# Designing a minibinder for a 2'-5' RNA ligase

This site on a 2'-5' RNA ligase from Pseudomonadota poses a problem of mixed chemistry. Hydrophobic side chains lie among charged groups and exposed backbone, so a binder must cover greasy surface while replacing the hydrogen bonds that polar atoms would otherwise make with water.

Target sequence: MTTLYTLAYPRLHPEDGHRIEAFRRAHDPHAALLPAHFTLVFGCDSIATETYLRHVEAVCRQARPLDFVCRYAMPAADGPARAYVYLVPDQGFSGLSRLHDTLCRGPLAGALRLDLPYIPHITLGTADPATAKLASDRLNTPGIEIPGRVDTVTVAAMDGGELRHLAEFPLGASPGTMA

Starting binder, 70 residues: MTEEERKIFERLKKLFFGEGEVELIAYFLGEPKSEDKDYVRYMRSFSDEEDLYYFFVQYYRRYKFLLEQQ

In silico complex, binder last:
């Protein structure tokens, strides 16, 4: 069973990137599998890979690179025993949200979850709910300001616990002064 | 986006900037009690109206979906 994901690996200042990855190594058991990323389309196992890739490529060609700033660490419960710590953007939320919505059209329309709001985020860790809340409060106390940019989208396949990167698509053409 | 959604957003925007009314917005959006203070703090960090509008759209879609399930 092959499950496809659409991811964005943001460009971050090196200092911010180092801090994020150090935190993720300590708090996210999946940190070794993937560097920090936004998930733009969560798992899809109902669409042929070729159809999926053509769709994502077409969406990316019409999109533009996206600037964002993350300013909050959000604890997010996943049942009574588990929670996540998410790094979430305020500036650039609209651009990331529109990209998600556009990707979840046509052949991927079934991936749009109306019962679950899409909040773009970078997963920093997982823990029990109390520990996740304490970690989030600790991160938020000094304030967070992590600017970044998404200019590439990656399609990855998960098969039997193995993650493979299938393709990378740039967002749009270079911004042109002549356009 | 419908005219109705825009009107609701304009009302929520006015409530959002009133300090005592932010918990009411979190309640209206239907978030779990244990997380509502974090959502309020997060919403307070938004400074651009378009970003806040798309944040609202995510919860408004959920609200409509849940309403239709009843």
């Amino acid at each position: 069973m092959t499950t496809l994901y659409t991811l964005a690996y943001p460009r971050l200042h090196p200092e911010d990137g180092h801090r994020i990855e150090a935190f993720r190594r300590a708090h996210d058991p999946h940190a070794a599998l993937l560097p920090a990323h936004f998930t733009l389309v969560f798992g899809c196992d109902s669409i042929a890979t070729e159809t999926y890739l053509r769709h994502v490529e077409a969406v990316c060609r019409q999109a533009r690179p996206l600037d964002f700033v993350c300013r909050y660490a959000m604890p997010a419960a996943d049942g009574p025993a588990r929670a996540y710590v998410y790094l979430v953007p305020d500036q650039g939320f609209s651009g990331l949200s529109r990209l998600h919505d556009t990707l979840c059209r046509g052949p991927l329309a079934g991936a749009l979850r109306l019962d679950l709001p899409y909040i773009p985020h970078i997963t920093l860790g997982t823990a029990d709910p109390a520990t996740a809340k304490l970690a989030s409060d600790r991160l938020n106390t000094p304030g967070i300001e992590i600017p970044g940019r998404v200019d590439t989208v990656t399609v990855a396949a998960m098969d039997g616990g193995e993650l493979r990167h299938l393709a990378e698509f740039p967002l749009g053409a270079s911004p042109g002064t002549m356009a | 986006m419908t005219e109705e959604e825009r009107k609701i957003f304009e009302r929520l925007k006015k409530l959002f900037f009133g300090e005592g009314e932010v918990e009411l917005i979190a309640y209206f959006l239907g978030e779990p009690k244990s997380e509502d203070k974090d959502y309020v703090r997060y919403m307070r960090s938004f400074s651009d109206e378009e970003d806040l509008y798309y944040f609202f759209v995510q919860y408004y879609r959920r609200y409509k979906f849940l309403l239709e399930q009843q």

All structures and binding effects here were predicted by computation, not measured in a laboratory. Each trial changed binder residues and was compared with the reference, the best design up to that point.

## Trial 1

Glutamate 35 went to aspartate, tyrosine 54 to lysine, arginine 61 to valine and arginine 62 to lysine. The originals touched target Ala77, Phe93, Asp101 and Pro117, respectively. Where these changes were made, predicted affinity fell steeply. No reliable pose emerged; losing an aromatic contact and Arg61's salt bridge may have contributed.

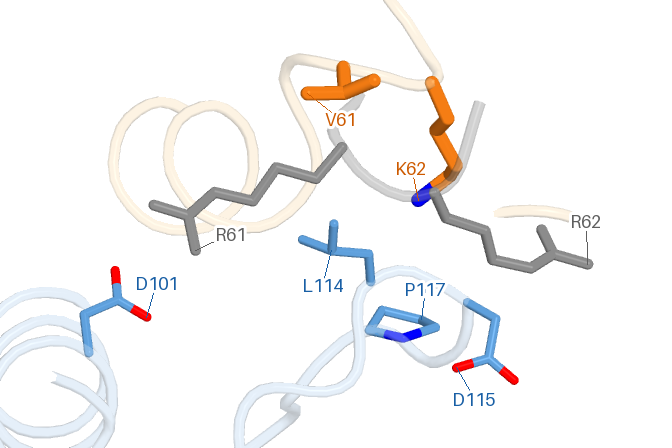
Arginine 61 to valine and arginine 62 to lysine (old gray, new orange), overlaid on the reference pose near target Asp101 and Pro117 (blue). Each close-up shows one of several predicted models, with close polar atoms joined by dashes; the description keeps to bonds found in a majority of the models.

## Trial 2

Tyrosine 54 and glutamine 58 both went to arginine. Both had lain against target Phe93, with Tyr54 also touching target Arg98. The changes seemed to hurt modelled binding badly. The binder could not be placed confidently, perhaps because the added positive charge opposed Arg98.

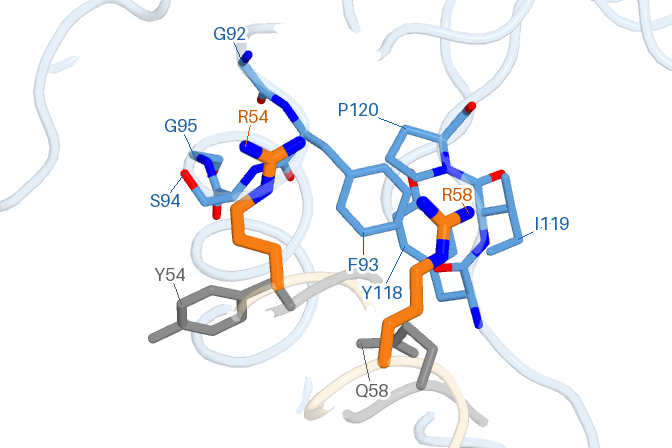
Tyrosine 54 and glutamine 58 to arginine, overlaid on the reference pose near target Phe93, Ser94 and Tyr118.

## Trial 3

Phenylalanine 28 went to isoleucine, glutamate 35 to leucine, tyrosine 59 to methionine and phenylalanine 65 to tyrosine. Phe28 had no lasting contact; the others met target Ala77, Pro117 and Leu114, respectively. As I read the predictions, this was a large gain for binding, and it became the reference.

Leu35 covered target Pro75 and Ala77, while binder Met59, Leu29 and, faintly, Ile28 met target Pro117. Better coverage of these nonpolar patches probably helped, though no change was isolated.

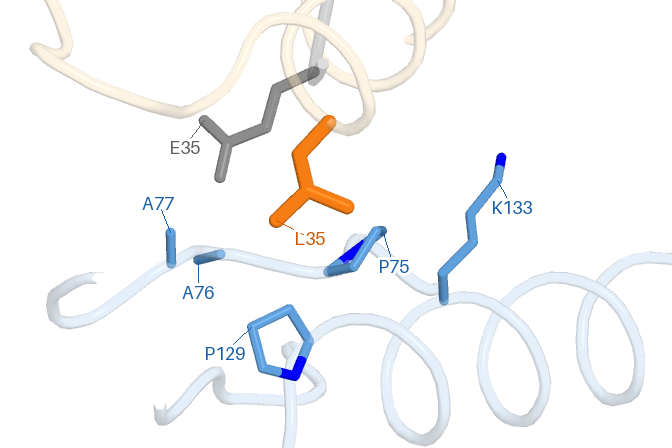
Glutamate 35 to leucine, beside target Pro75, Ala76 and Ala77.

## Trial 4

Tyrosine 42 went to isoleucine and arginine 62 to asparagine. Tyr42, on binder helix 3, had nestled among target Tyr72, Met74, Val88, Pro89 and Ile119; Arg62 hydrogen-bonded to a target loop. With these changes, computed affinity dropped sharply.

Asn62 kept those bonds, but Ile42 reached only Tyr72 and Met74. The short, branched side chain probably underfilled the site.

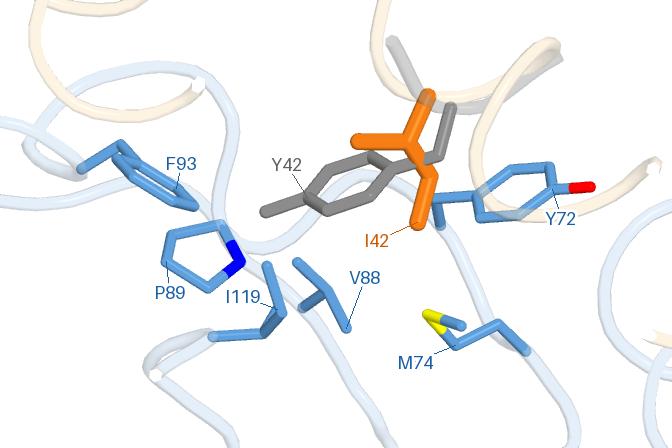
Tyrosine 42 to isoleucine, among target Tyr72, Met74, Val88 and Pro89.

## Trial 5

Glutamate 31 went to aspartate, leucine 35 to tyrosine, aspartate 51 to serine and glutamine 58 to isoleucine. The first two had touched target Ala77. Asp51 hydrogen-bonded to the target backbone from Gly92 to Ser94, and Gln58 to target Ser97 and Asp101. The changes appeared to hurt predicted binding greatly.

Tyr35 added target Ala76, but Ser51 rebuilt only part of the backbone network, and Ile58's side chain could not hydrogen-bond. The polar losses plausibly dominated.

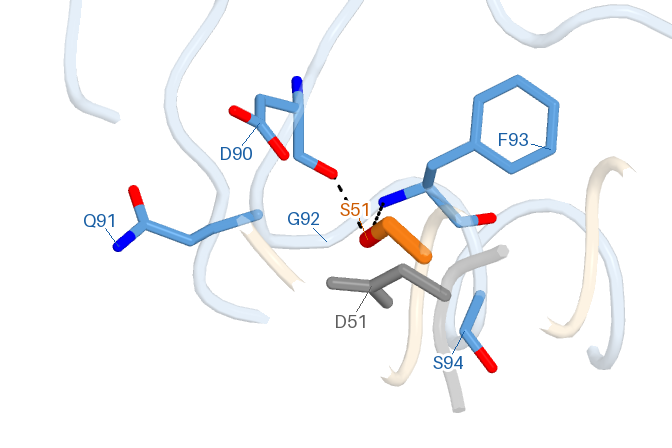
Aspartate 51 to serine, beside target Asp90 through Ser94.

## Trial 6

Tyrosine 39 went to serine, tyrosine 42 to phenylalanine, tyrosine 54 to glutamine and arginine 61 to leucine. Their target partners had included Met74, Pro89, Arg98 and Asp101, respectively. To my eye, this was a large loss for modelled binding.

The pose shifted, Ser39 and Leu61 only grazed the target, and binder Leu35 left its patch. Several supports had probably weakened together.

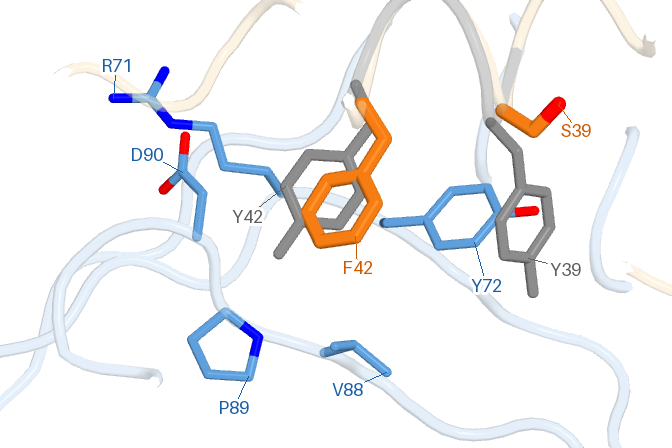
Tyrosine 42 to phenylalanine and tyrosine 39 to serine near target Tyr72 and Pro89, with the old binder overlaid on the new pose.

## Trial 7

Serine 45 went to arginine, aspartate 51 to threonine, tyrosine 54 to tryptophan and glutamine 58 to isoleucine. Ser45 had brushed target Asp90; the others surrounded target Phe93. Where these changes were made, expected affinity plunged. No dependable pose remained, possibly because binder helix 4 had lost hydrogen-bonding groups.

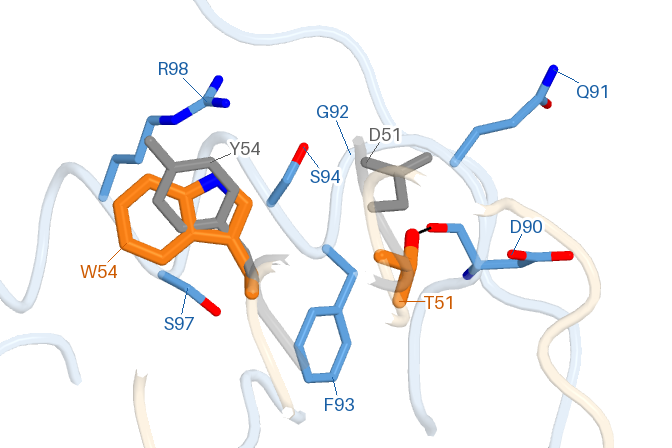
Aspartate 51 to threonine and tyrosine 54 to tryptophan, near target Phe93, Ser94 and Arg98.

## Trial 8

Tyrosine 42 went to leucine and serine 45 to arginine. The originals had met the target's Val88 patch and, lightly, its Asp90. The changes seemed to do little to predicted binding, so the reference stayed.

Unlike isoleucine, Leu42 reached target Val88 and Ile119, while Arg45 formed a salt bridge with Asp90. Either leucine filled the site adequately or arginine may have compensated.

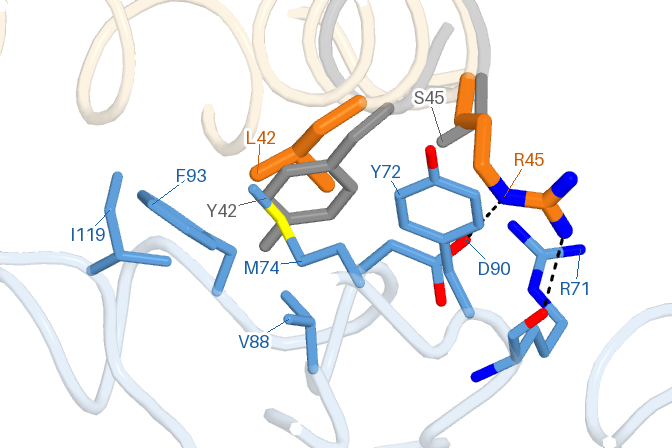
Tyrosine 42 to leucine and serine 45 to arginine, near target Tyr72, Val88 and Asp90.

## Trial 9

Glutamate 31 went to leucine and arginine 41 to tryptophan. Glu31 had touched target Ala77; Arg41 hydrogen-bonded to target Tyr72 near the like-charged target Lys133. I read this as a non-event for computed binding, and it was not kept.

Leu31 lost contact, and Trp41 rested on Tyr72 without the bond. Relief of repulsion may have offset those losses.

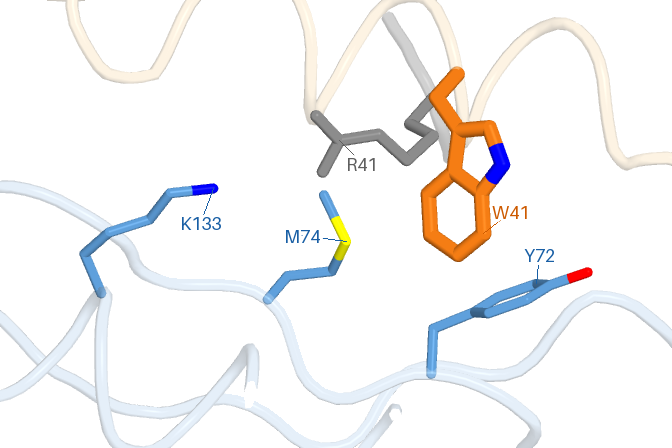
Arginine 41 to tryptophan, near target Tyr72, Met74 and Lys133.

## Trial 10

Leucine 35 went to tyrosine and aspartate 36 to alanine. Leu35 had covered target Pro75 and Ala77; Asp36 had no regular partner. With these changes, predicted affinity climbed, and both entered the reference.

Tyr35 also reached target Ala76, Ala83, Pro129 and Lys133, hydrogen-bonding to Pro129's backbone. That reach likely helped, although Ala36, still out of contact, may have stabilized its helix.

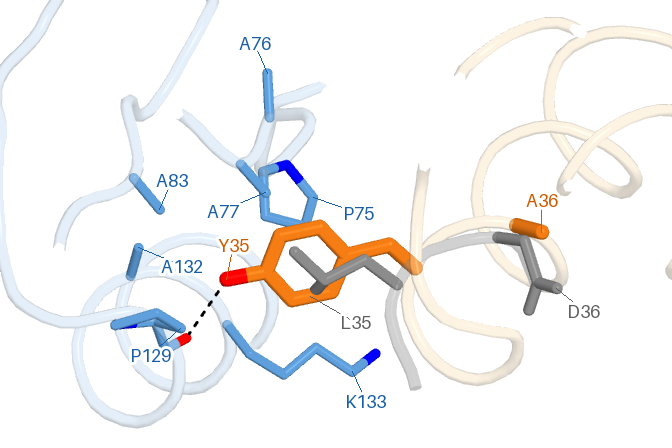
Leucine 35 to tyrosine and aspartate 36 to alanine, near target Pro75, Ala83 and Pro129.

## Trial 11

Glutamate 31 went to asparagine, proline 32 to aspartate, tyrosine 39 to glutamine and arginine 62 to alanine. The first two had bordered target Ala77, Tyr39 touched target Met74, and Arg62 bonded to target Leu114 and Asp115. The changes appeared to leave modelled binding about level and were not carried forward.

Asn31 and Gln39 preserved hydrogen bonds to the target backbone, which may explain the tolerance. Ala62 kept only target Pro117, suggesting that Arg62's bonds were dispensable here.

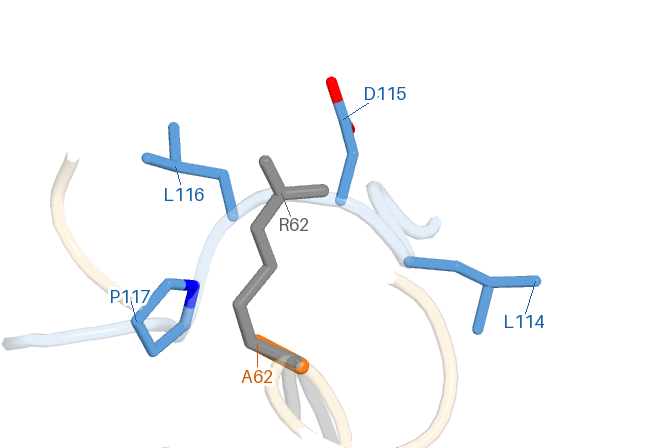
Arginine 62 to alanine, beside target Leu114 through Pro117.

## Trial 12

Tyrosine 35 went to arginine, tyrosine 39 to serine, tyrosine 42 to phenylalanine and aspartate 51 to leucine. Each had hydrogen-bonded to target backbone, at Pro129, Pro75, Pro89 and Gly92 through Ser94, respectively. As I see it, this was a severe loss for predicted binding. No trustworthy pose was found, plausibly because so many bonding groups were replaced at once.

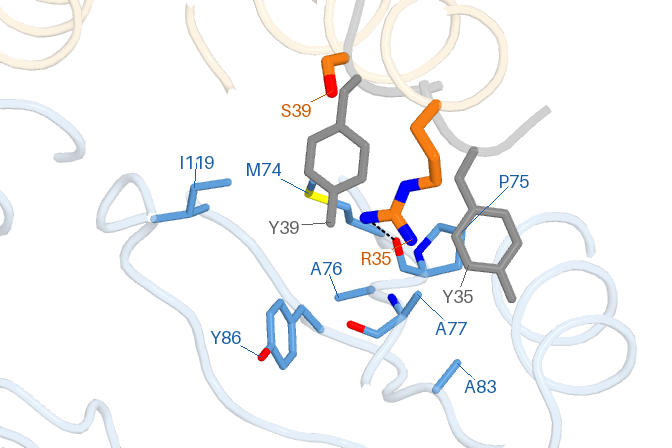
Tyrosine 35 to arginine and tyrosine 39 to serine, near target Met74, Pro75 and Ala77.

## Trial 13

Aspartate 38 went to glutamate, tyrosine 39 to phenylalanine, aspartate 51 to methionine and phenylalanine 55 to tyrosine. Asp38 had paired with target Lys133, Tyr39 bonded to target Pro75, and the others touched target Phe93. Where these changes were made, computed affinity fell heavily. The pose was uncertain, but methionine's inability to replace Asp51's hydrogen bonds was a plausible cause.

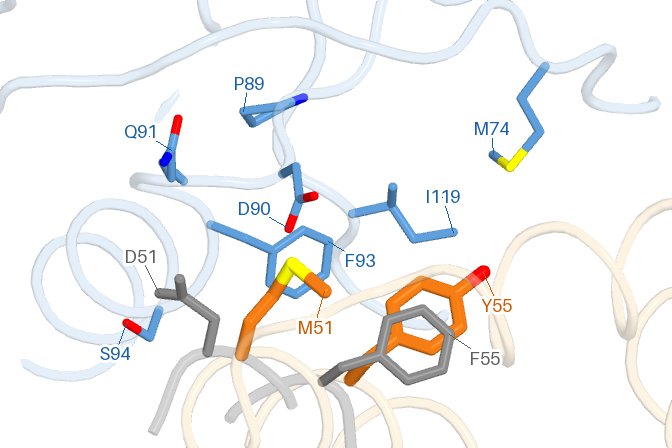
Aspartate 51 to methionine and phenylalanine 55 to tyrosine, near target Phe93, Ser94 and Ile119.

## Trial 14

Glutamate 31 went to threonine, tyrosine 35 to phenylalanine, serine 45 to threonine and phenylalanine 46 to tryptophan. Their target partners had included Ala77, Pro129, Tyr72 and Phe93, respectively. The changes seemed to hurt predicted binding.

Phe35 kept the packing, but it, Thr31 and binder Tyr42 all lost hydrogen bonds to the target backbone, which may explain the decline.

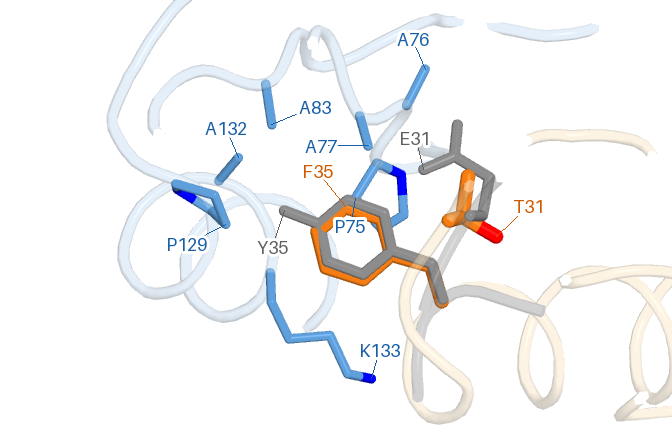
Tyrosine 35 to phenylalanine and glutamate 31 to threonine, near target Ala77 and Pro129.

## Trial 15

Glutamate 31 went to tyrosine and phenylalanine 46 to arginine. Glu31 had bonded to target Ala77's backbone; Phe46 lay against target Asp90 and Phe93. In my reading, this was a loss for modelled binding.

Arg46 gained a salt bridge with Asp90, while Tyr31 lost the backbone bond. The new charge pair apparently could not repay the loss of that bond and of Phe46's ring.

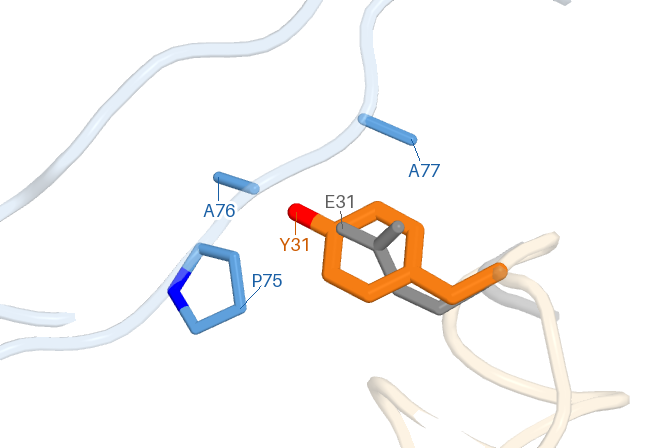
Glutamate 31 to tyrosine, beside target Pro75, Ala76 and Ala77.

## What this target wants

The best design came from trial 10 and retained the changes of trial 3. Its predicted binding was far better than the start's, with a confidently modelled interface.

Final sequence: MTEEERKIFERLKKLFFGEGEVELIAYILGEPKSYAKDYVRYMRSFSDEEDLYYFFVQMYRRYKYLLEQQ

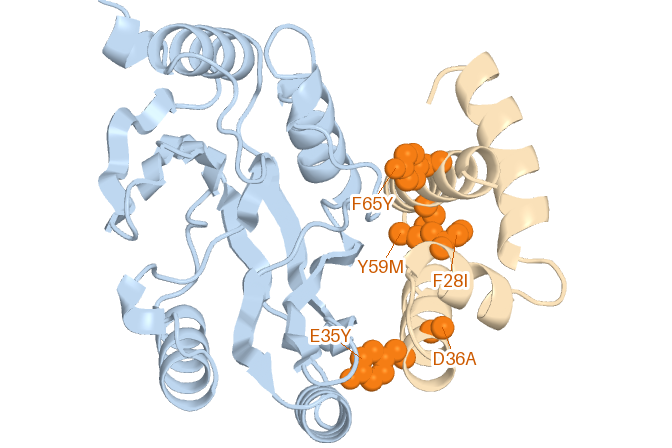
The final complex, with the target pale blue, the binder pale orange and side chains that differ from the start as orange spheres.

On binder helix 3, the predictions favor side chains that both cover nonpolar surface and hydrogen-bond to target backbone: tyrosines at 35, 39 and 42. Gln39 and Leu42 were each tolerated alongside other changes.

On helix 4, they favor Asp51 against the backbone at the start of the target's Phe93 helix, Tyr54 and Phe55 around that ring, polar Gln58 toward target Ser97 and Asp101, and hydrophobic Met59 on target Pro117. Binder Arg61 supplies a salt bridge to Asp101, while positions 41 and 62 appear more permissive.

Because changes always came in groups, these assignments remain inferences. The predictions argue against removing the binder's carboxylate at 51, putting positive charge at 54 or 58, underfilling the site at 42, or giving up several backbone hydrogen bonds along helix 3 together.